Shaping a minibinder against a DUF2935 family protein

The starting design is a 69-residue minibinder that lays two helices against a largely helical face of its target, a DUF2935 family protein from Bacillota.

Target sequence: MDIQHDLSLRREIDFWVEIMKDHARFMRNGFDPTEEFLFNESDEFFRRFNFLTGQLELEHDGAGMLLPLQNLVLDFIDFKGRVAAGIRDCRILSILPAELVDHIRREALFFFGILARVKGGPRPSRRELNIPGEGTASTAPQVLIPRLQGEFREIAFDELFFWLQISFEHAGVLALYFRPGQEPYMRETLRWERRIRRLYNEVGRAFRASRSPKPFIPISIAIMKQWAVFLQRLFTDLVRCTIPGRQMNVWPRLIDHMIRENNYFIEILEILQRMRG

Starting design: MSEEFRESMESAALKFSFLFKEIPFYQKELKKSKGDKKKYKENKNDLKQLYKMLAEAIIRLIEILIKFG

Backbone model:
Amino acid sequence: MDIQHDLSLRREIDFWVEIMKDHARFMRNGFDPTEEFLFNESDEFFRRFNFLTGQLELEHDGAGMLLPLQNLVLDFIDFKGRVAAGIRDCRILSILPAELVDHIRREALFFFGILARVKGGPRPSRRELNIPGEGTASTAPQVLIPRLQGEFREIAFDELFFWLQISFEHAGVLALYFRPGQEPYMRETLRWERRIRRLYNEVGRAFRASRSPKPFIPISIAIMKQWAVFLQRLFTDLVRCTIPGRQMNVWPRLIDHMIRENNYFIEILEILQRMRG
Amino acid sequence: MSEEFRESMESAALKFSFLFKEIPFYQKELKKSKGDKKKYKENKNDLKQLYKMLAEAIIRLIEILIKFG
Repeated sequence: MDIQHDLSLRREIDFWVEIMKDHARFMRNGFDPTEEFLFNESDEFFRRFNFLTGQLELEHDGAGMLLPLQNLVLDFIDFKGRVAAGIRDCRILSILPAELVDHIRREALFFFGILARVKGGPRPSRRELNIPGEGTASTAPQVLIPRLQGEFREIAFDELFFWLQISFEHAGVLALYFRPGQEPYMRETLRWERRIRRLYNEVGRAFRASRSPKPFIPISIAIMKQWAVFLQRLFTDLVRCTIPGRQMNVWPRLIDHMIRENNYFIEILEILQRMRG
Repeated sequence: MSEEFRESMESAALKFSFLFKEIPFYQKELKKSKGDKKKYKENKNDLKQLYKMLAEAIIRLIEILIKFG
């Protein structure tokens, strides 16, 4: 009850819009200065998401802003795809690895799927959302958050697959930023990547074996809380320059972004833990 | 086929899939709301936005085909 009260549809949309704004900021700031059109396009996405945040605050119910938001996210998904391809093909100069752009495109796809559920409509397929496994749309008792409406098994596996993959990808991306002199930190980060990936693979085996996702919820909460402690330590070390800039050059805001996503996943898991499985 | 072409076409397909689902839904809701002036106006505005999005999706598709054709 209290968790569902604290995680309203408005809080969820606000969370994801802030995530999208961060994505636009990271992409904008990652382009070489000669990529003026891409810089401006990324900056325009930031401004468009920021404008919709303001409109959602004024509208209260948000109904009039849903279609503009859905359109904006669709356009952003297209932009991210073009940028990732351009980086991979050496046509776009960016300091961001294409893998990071792929990762944040997947997050935008997930957000679009969330928006599709706002009206209580059918859940998009896992293929449409680029999530592993096959699922069917289902009808279930209403809950406060539309994406948590449906059969517990399908919902729980969807959340576990998406967020565990996001989490081990965070570790993989962070490992790319460590420079000589921080090999112990890099190795610790890679151990986290392997630990979270192994849990992801165990969830996949359970899904294929038609087993319940329920045992993985408390396991994931425990692992994600420990991962949050690691991320917070890394953030603090970067901000305090305990890790010198020559040994890791990554924006502390990128770590903060990952922490906010991780905390949100823990919130979702705690809701799932209270749901009847 | 280039990776950019594939990614662009996949994104366009996603947008068309969304529009082809939503447009008929709002057309149906518009007809059902004729007895409620407020709901009718809201549905009409939403449908107008969807037609704008469809026009934009068509233009984007043409741009993709020109670039990679």

Every structure and binding outcome here is a computer prediction, with nothing measured.

On the binder's first helix, Glu3, Glu4 and Glu7 pair with target Arg88, Arg91 and Arg105, while Leu14 and Phe18 cover target Leu74 and Phe112. The second helix rests on target Leu67 and Asn71. Each mutant is made from, and compared with, the best design so far, called the reference.

1. Q: Briefly, what does Glu7Met do for binding?

A: It improves predicted binding and becomes the reference. Met7 gives up the salt bridge to target Arg105 and lies against that residue instead, still touching target Gly81. Binder Glu10 takes over the bridge, while Ser11 loses its hydrogen bond to the same arginine. The design seems to gain packing without sacrificing a charge pair.

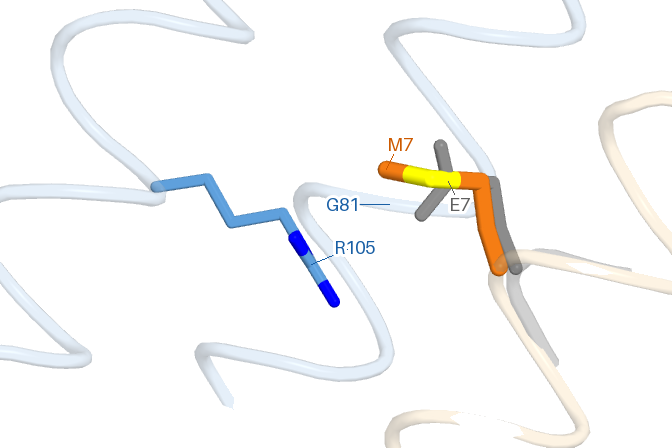
Glu7Met beside target Gly81 and Arg105, with the old side chain gray, the new one orange and target residues blue. Dashes in these pictures mark polar contacts in a single prediction; only those that persist from model to model count as bonds in the text.

2. Q: Does Lys15Arg + Glu22Gln + Gln49Met reduce binding?

A: No, predicted binding increases, and all three replacements carry forward. Arg15 keeps the salt bridge to target Asp75 but drops a hydrogen bond to Asn71. Binder position 22, unengaged in the reference, now hydrogen-bonds to the backbone of target Pro122. Met49 extends its position's reach from target Leu67 to Pro68 and Asn71, plausibly suiting this partly nonpolar patch. No one replacement can claim the gain.

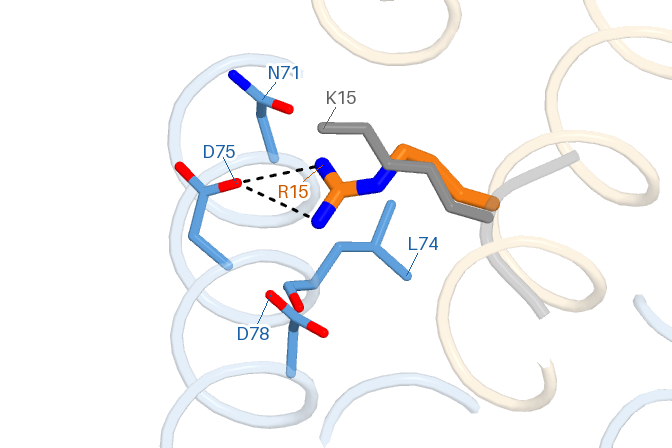
Lys15Arg with target Asn71, Leu74, Asp75 and Asp78.

3. Q: Where does Ser11Trp belong: stronger binder, weaker binder or no change?

A: A far weaker binder, as modelled. Serine touches only target Asp78, whereas tryptophan also presses on Leu74 and Ile77 and adds a backbone hydrogen bond. However, binder Glu10 loses its bridge to target Arg105. The bulky ring may disturb a close fit between helices.

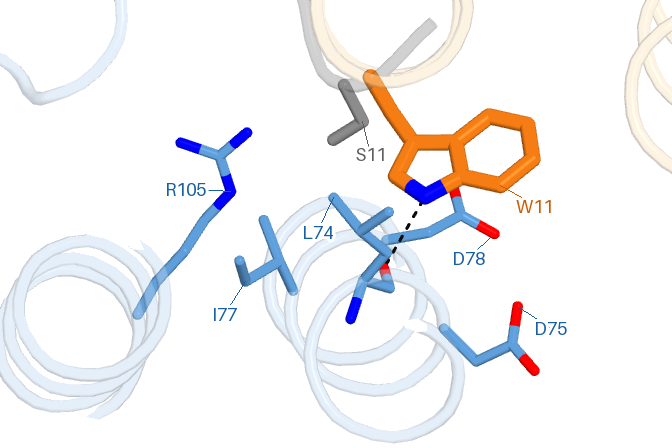
Ser11Trp with target Leu74, Ile77, Asp78 and Arg105.

4. Q: What does Ser17Arg do to affinity?

A: It leaves predicted affinity about the same, so the reference stays. Serine's hydrogen bond to target Glu128 gives way to simple packing, perhaps an even trade. Despite their opposite charges, arginine and glutamate form no salt bridge here.

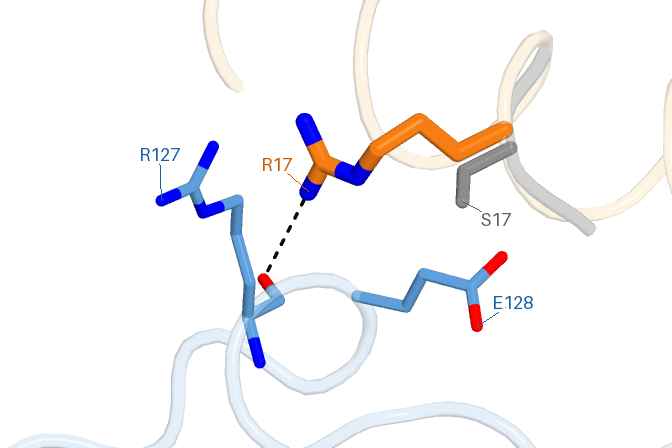
Ser17Arg beside target Arg127 and Glu128.

5. Q: Is Arg60Lys an improvement or a regression?

A: Neither; it is predicted to bind on par, and Arg60 stays. Arginine pairs with target Asp78 near the like-charged Arg82, whereas lysine pairs with target Asp75. One salt bridge apparently substitutes for another.

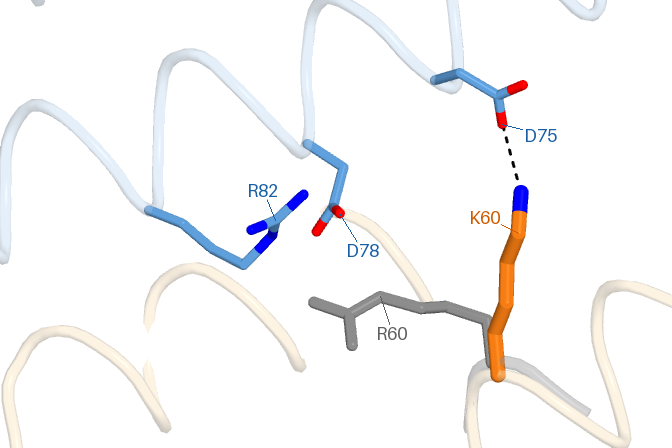
Arg60Lys with target Asp75, Asp78 and Arg82.

6. Q: In short, how does Glu3Asp + Met7Val + Phe18Val affect binding?

A: It impairs predicted binding. Asp3 preserves the bridge to target Arg88, but Val7 no longer reaches target Arg105, and Val18 lets go of target Leu67 and Gln70, keeping only Phe112. Valine is short and a poor helix former, so the two valines are plausible culprits, though neither is tested alone.

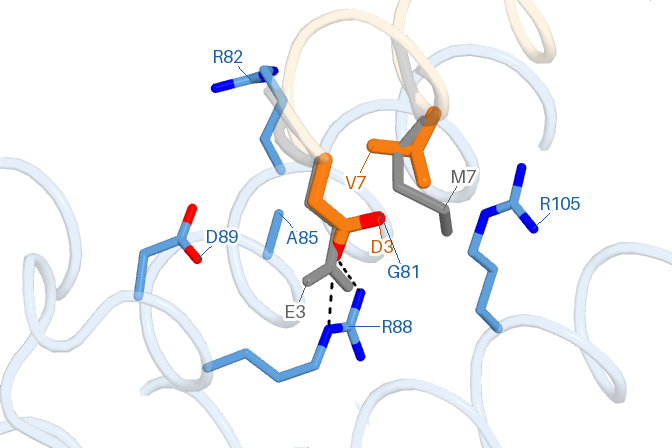
Glu3Asp and Met7Val with target Gly81, Ala85, Arg88 and Arg105.

7. Q: Does Glu4Lys + Gln22Leu weaken binding?

A: Yes, computed binding drops sharply. Lys4 puts a positive charge beside target Arg91, where glutamate makes a salt bridge. Leu22 touches target Gly120 and Gly121, but its side chain cannot hydrogen-bond to Pro122. The binder's polar links to target Glu128 also disappear. Repulsion probably contributes, although the two effects cannot be separated.

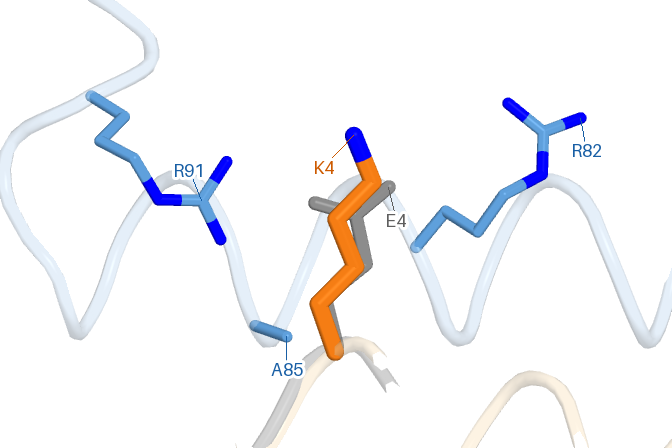
Glu4Lys with target Arg82, Ala85 and Arg91.

8. Q: Which bin takes Gln22Asn + Glu56Lys: stronger, weaker or unchanged?

A: Stronger, by prediction, and it becomes the reference. The shorter Asn22 keeps the backbone hydrogen bond to target Pro122 and also nestles against that residue. Lys56 trades a hydrogen bond to target Asn71 for a salt bridge to Asp75, albeit near the target's positive Arg48. Either replacement could account for the gain.

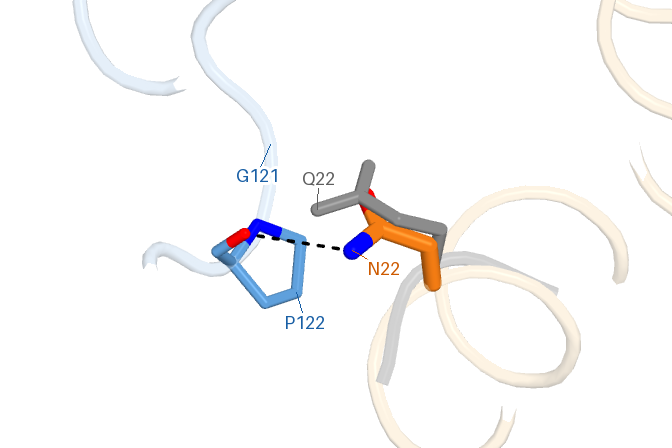
Gln22Asn beside target Gly121 and Pro122.

9. Q: What happens to affinity with Phe25Gln?

A: Predicted affinity falls. The phenylalanine ring lies on target Gly121 and Pro122, while glutamine finds no lasting partner. Binder Ser17 and Lys21 also lose their polar links to target Glu128, suggesting that the ring helps seat this stretch of helix against the target's loop.

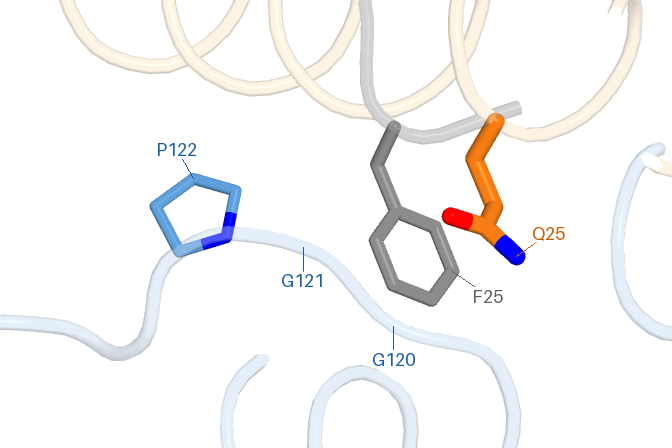
Phe25Gln with target Gly120, Gly121 and Pro122.

10. Q: Is Ser8Arg + Leu14Tyr + Arg15Ala a step forward or back from the reference?

A: A step back in predicted binding. Arg8 gains a bridge to target Asp78 but approaches the like-charged Arg82. Tyr14 meets target Leu109 in place of Leu74, Phe112 and Glu128, and Ala15 forfeits the bridge to target Asp75. Together, the losses seem to outweigh the new pairing.

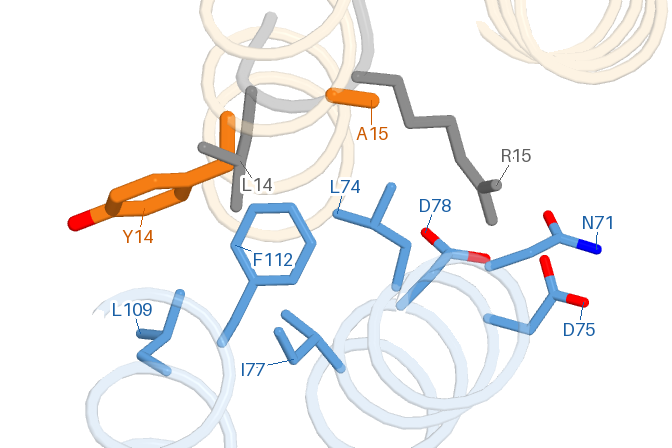
Leu14Tyr and Arg15Ala with target Leu74, Asp75, Leu109 and Phe112.

11. Q: Briefly, what is the effect of Lys56Glu on binding?

A: Essentially none is predicted, and Lys56 stays. Restoring glutamate removes both the attraction to target Asp75 and the repulsion from Arg48, which may cancel. That points toward Asn22 as the useful half of mutant 8, although its hydrogen bond disappears here without evident cost.

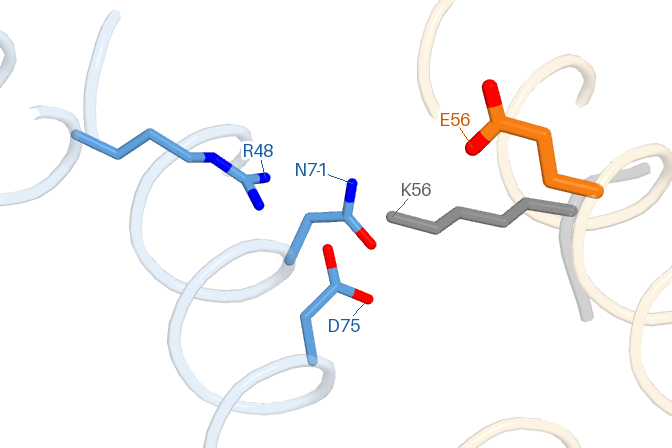
Lys56Glu with target Arg48, Asn71 and Asp75.

12. Q: Does Phe18Asp + Lys21Gly reduce binding?

A: Yes, predicted binding falls steeply. In the reference, Phe18 covers target Leu67, Gln70 and Phe112, while Lys21 engages target Pro122, Glu128 and the Arg123 backbone. The mutant cannot be placed reliably, so its contacts are unknown. A charge facing a nonpolar patch and a helix-loosening glycine are both likely liabilities.

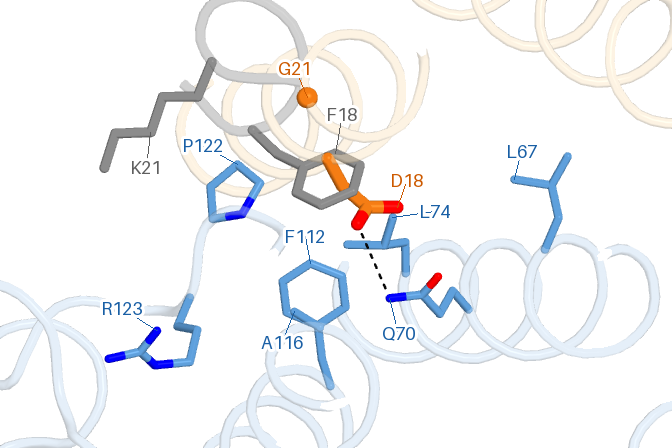
Phe18Asp and Lys21Gly with target Leu67, Gln70, Phe112, Pro122 and Arg123.

13. Q: Does Tyr26Ser sort as stronger, weaker or no change?

A: No appreciable change is predicted, so Tyr26 stays. Tyrosine leans on target Lys119, while serine makes no stable contact. Either that interaction matters little, or new packing elsewhere, such as binder Phe18 on target Leu74, compensates.

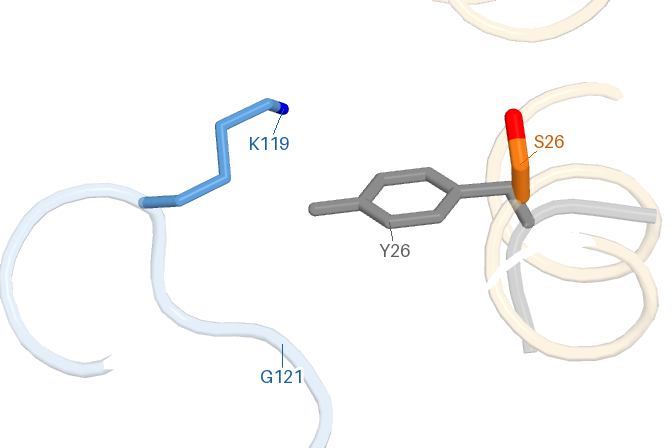
Tyr26Ser beside target Lys119 and Gly121.

14. Q: What does Arg15Leu + Ser17Gln + Arg60Ala do to affinity?

A: It greatly lowers predicted affinity. Leu15 and Ala60 abandon the salt bridges to target Asp75 and Asp78, and Gln17 touches target Glu128 without serine's hydrogen bond. Since mutant 4 tolerates losing that bond, the missing positive charges are the likelier cause.

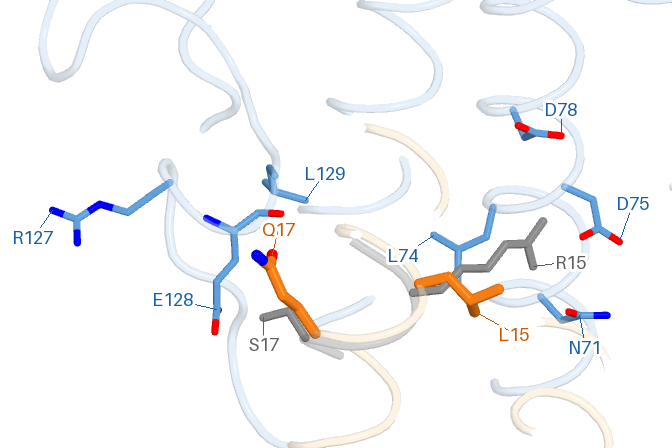
Arg15Leu and Ser17Gln with target Leu74, Asp75, Asp78 and Glu128.

15. Q: Is Leu14Ile + Tyr26Thr + Met49Thr an improvement or a regression?

A: A regression in modelled binding. Ile14 keeps target Phe112 but loses Leu74 and Glu128. Thr49 retains only target Leu67, and Thr26 leaves target Lys119. Because binder position 26 tolerates serine, thinner packing at 14 or 49 is the more probable explanation.

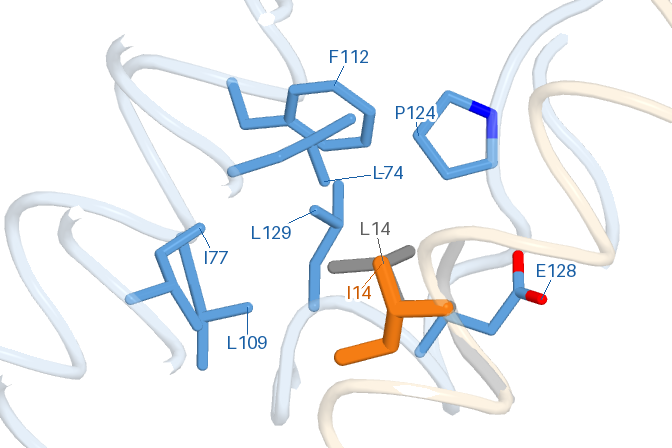
Leu14Ile with target Leu74, Phe112 and Glu128.

The best design overall is mutant 8, which carries Glu7Met + Lys15Arg + Glu22Asn + Gln49Met + Glu56Lys. It is predicted to bind far better than the start, with a confidently modelled interface.

Final design: MSEEFRMSMESAALRFSFLFKNIPFYQKELKKSKGDKKKYKENKNDLKMLYKMLAKAIIRLIEILIKFG

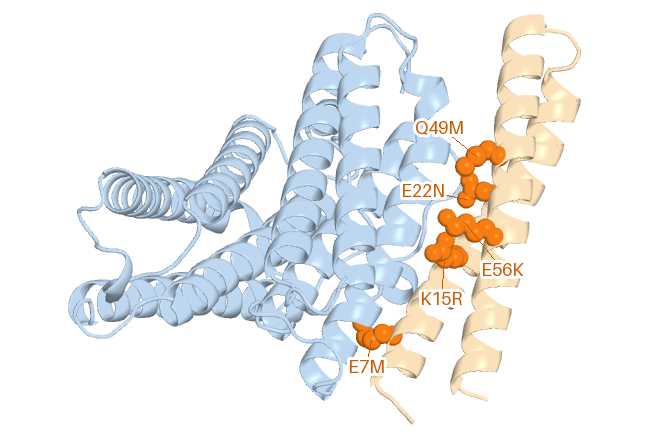
The final complex, with the target pale blue, the binder pale orange and side chains that differ from the start as orange spheres.

What, then, does this target want? The predictions favor a nonpolar center, with binder Leu14, Phe18 and Met49 covering target Leu74, Phe112 and Leu67, although the evidence comes from combined replacements. Single replacements support Met7 against target Gly81 and Arg105, and Phe25 against the loop at target Pro122.

Around that center, they favor complementary charges: acidic binder residues at 3, 4 and 10 for target Arg88, Arg91 and Arg105, and basic ones at 15, 60 and 21 for target Asp75, Asp78 and Glu128. A short amide appears to suit binder position 22, while 17, 26 and 56 tolerate the single replacements tried.

They disfavor great bulk at binder position 11 and losing the ring at 25. With less certainty about individual blame, they also argue against a positive charge at 4, shrinking or reshaping the nonpolar center, and stripping away the positive charges that face the target's aspartates.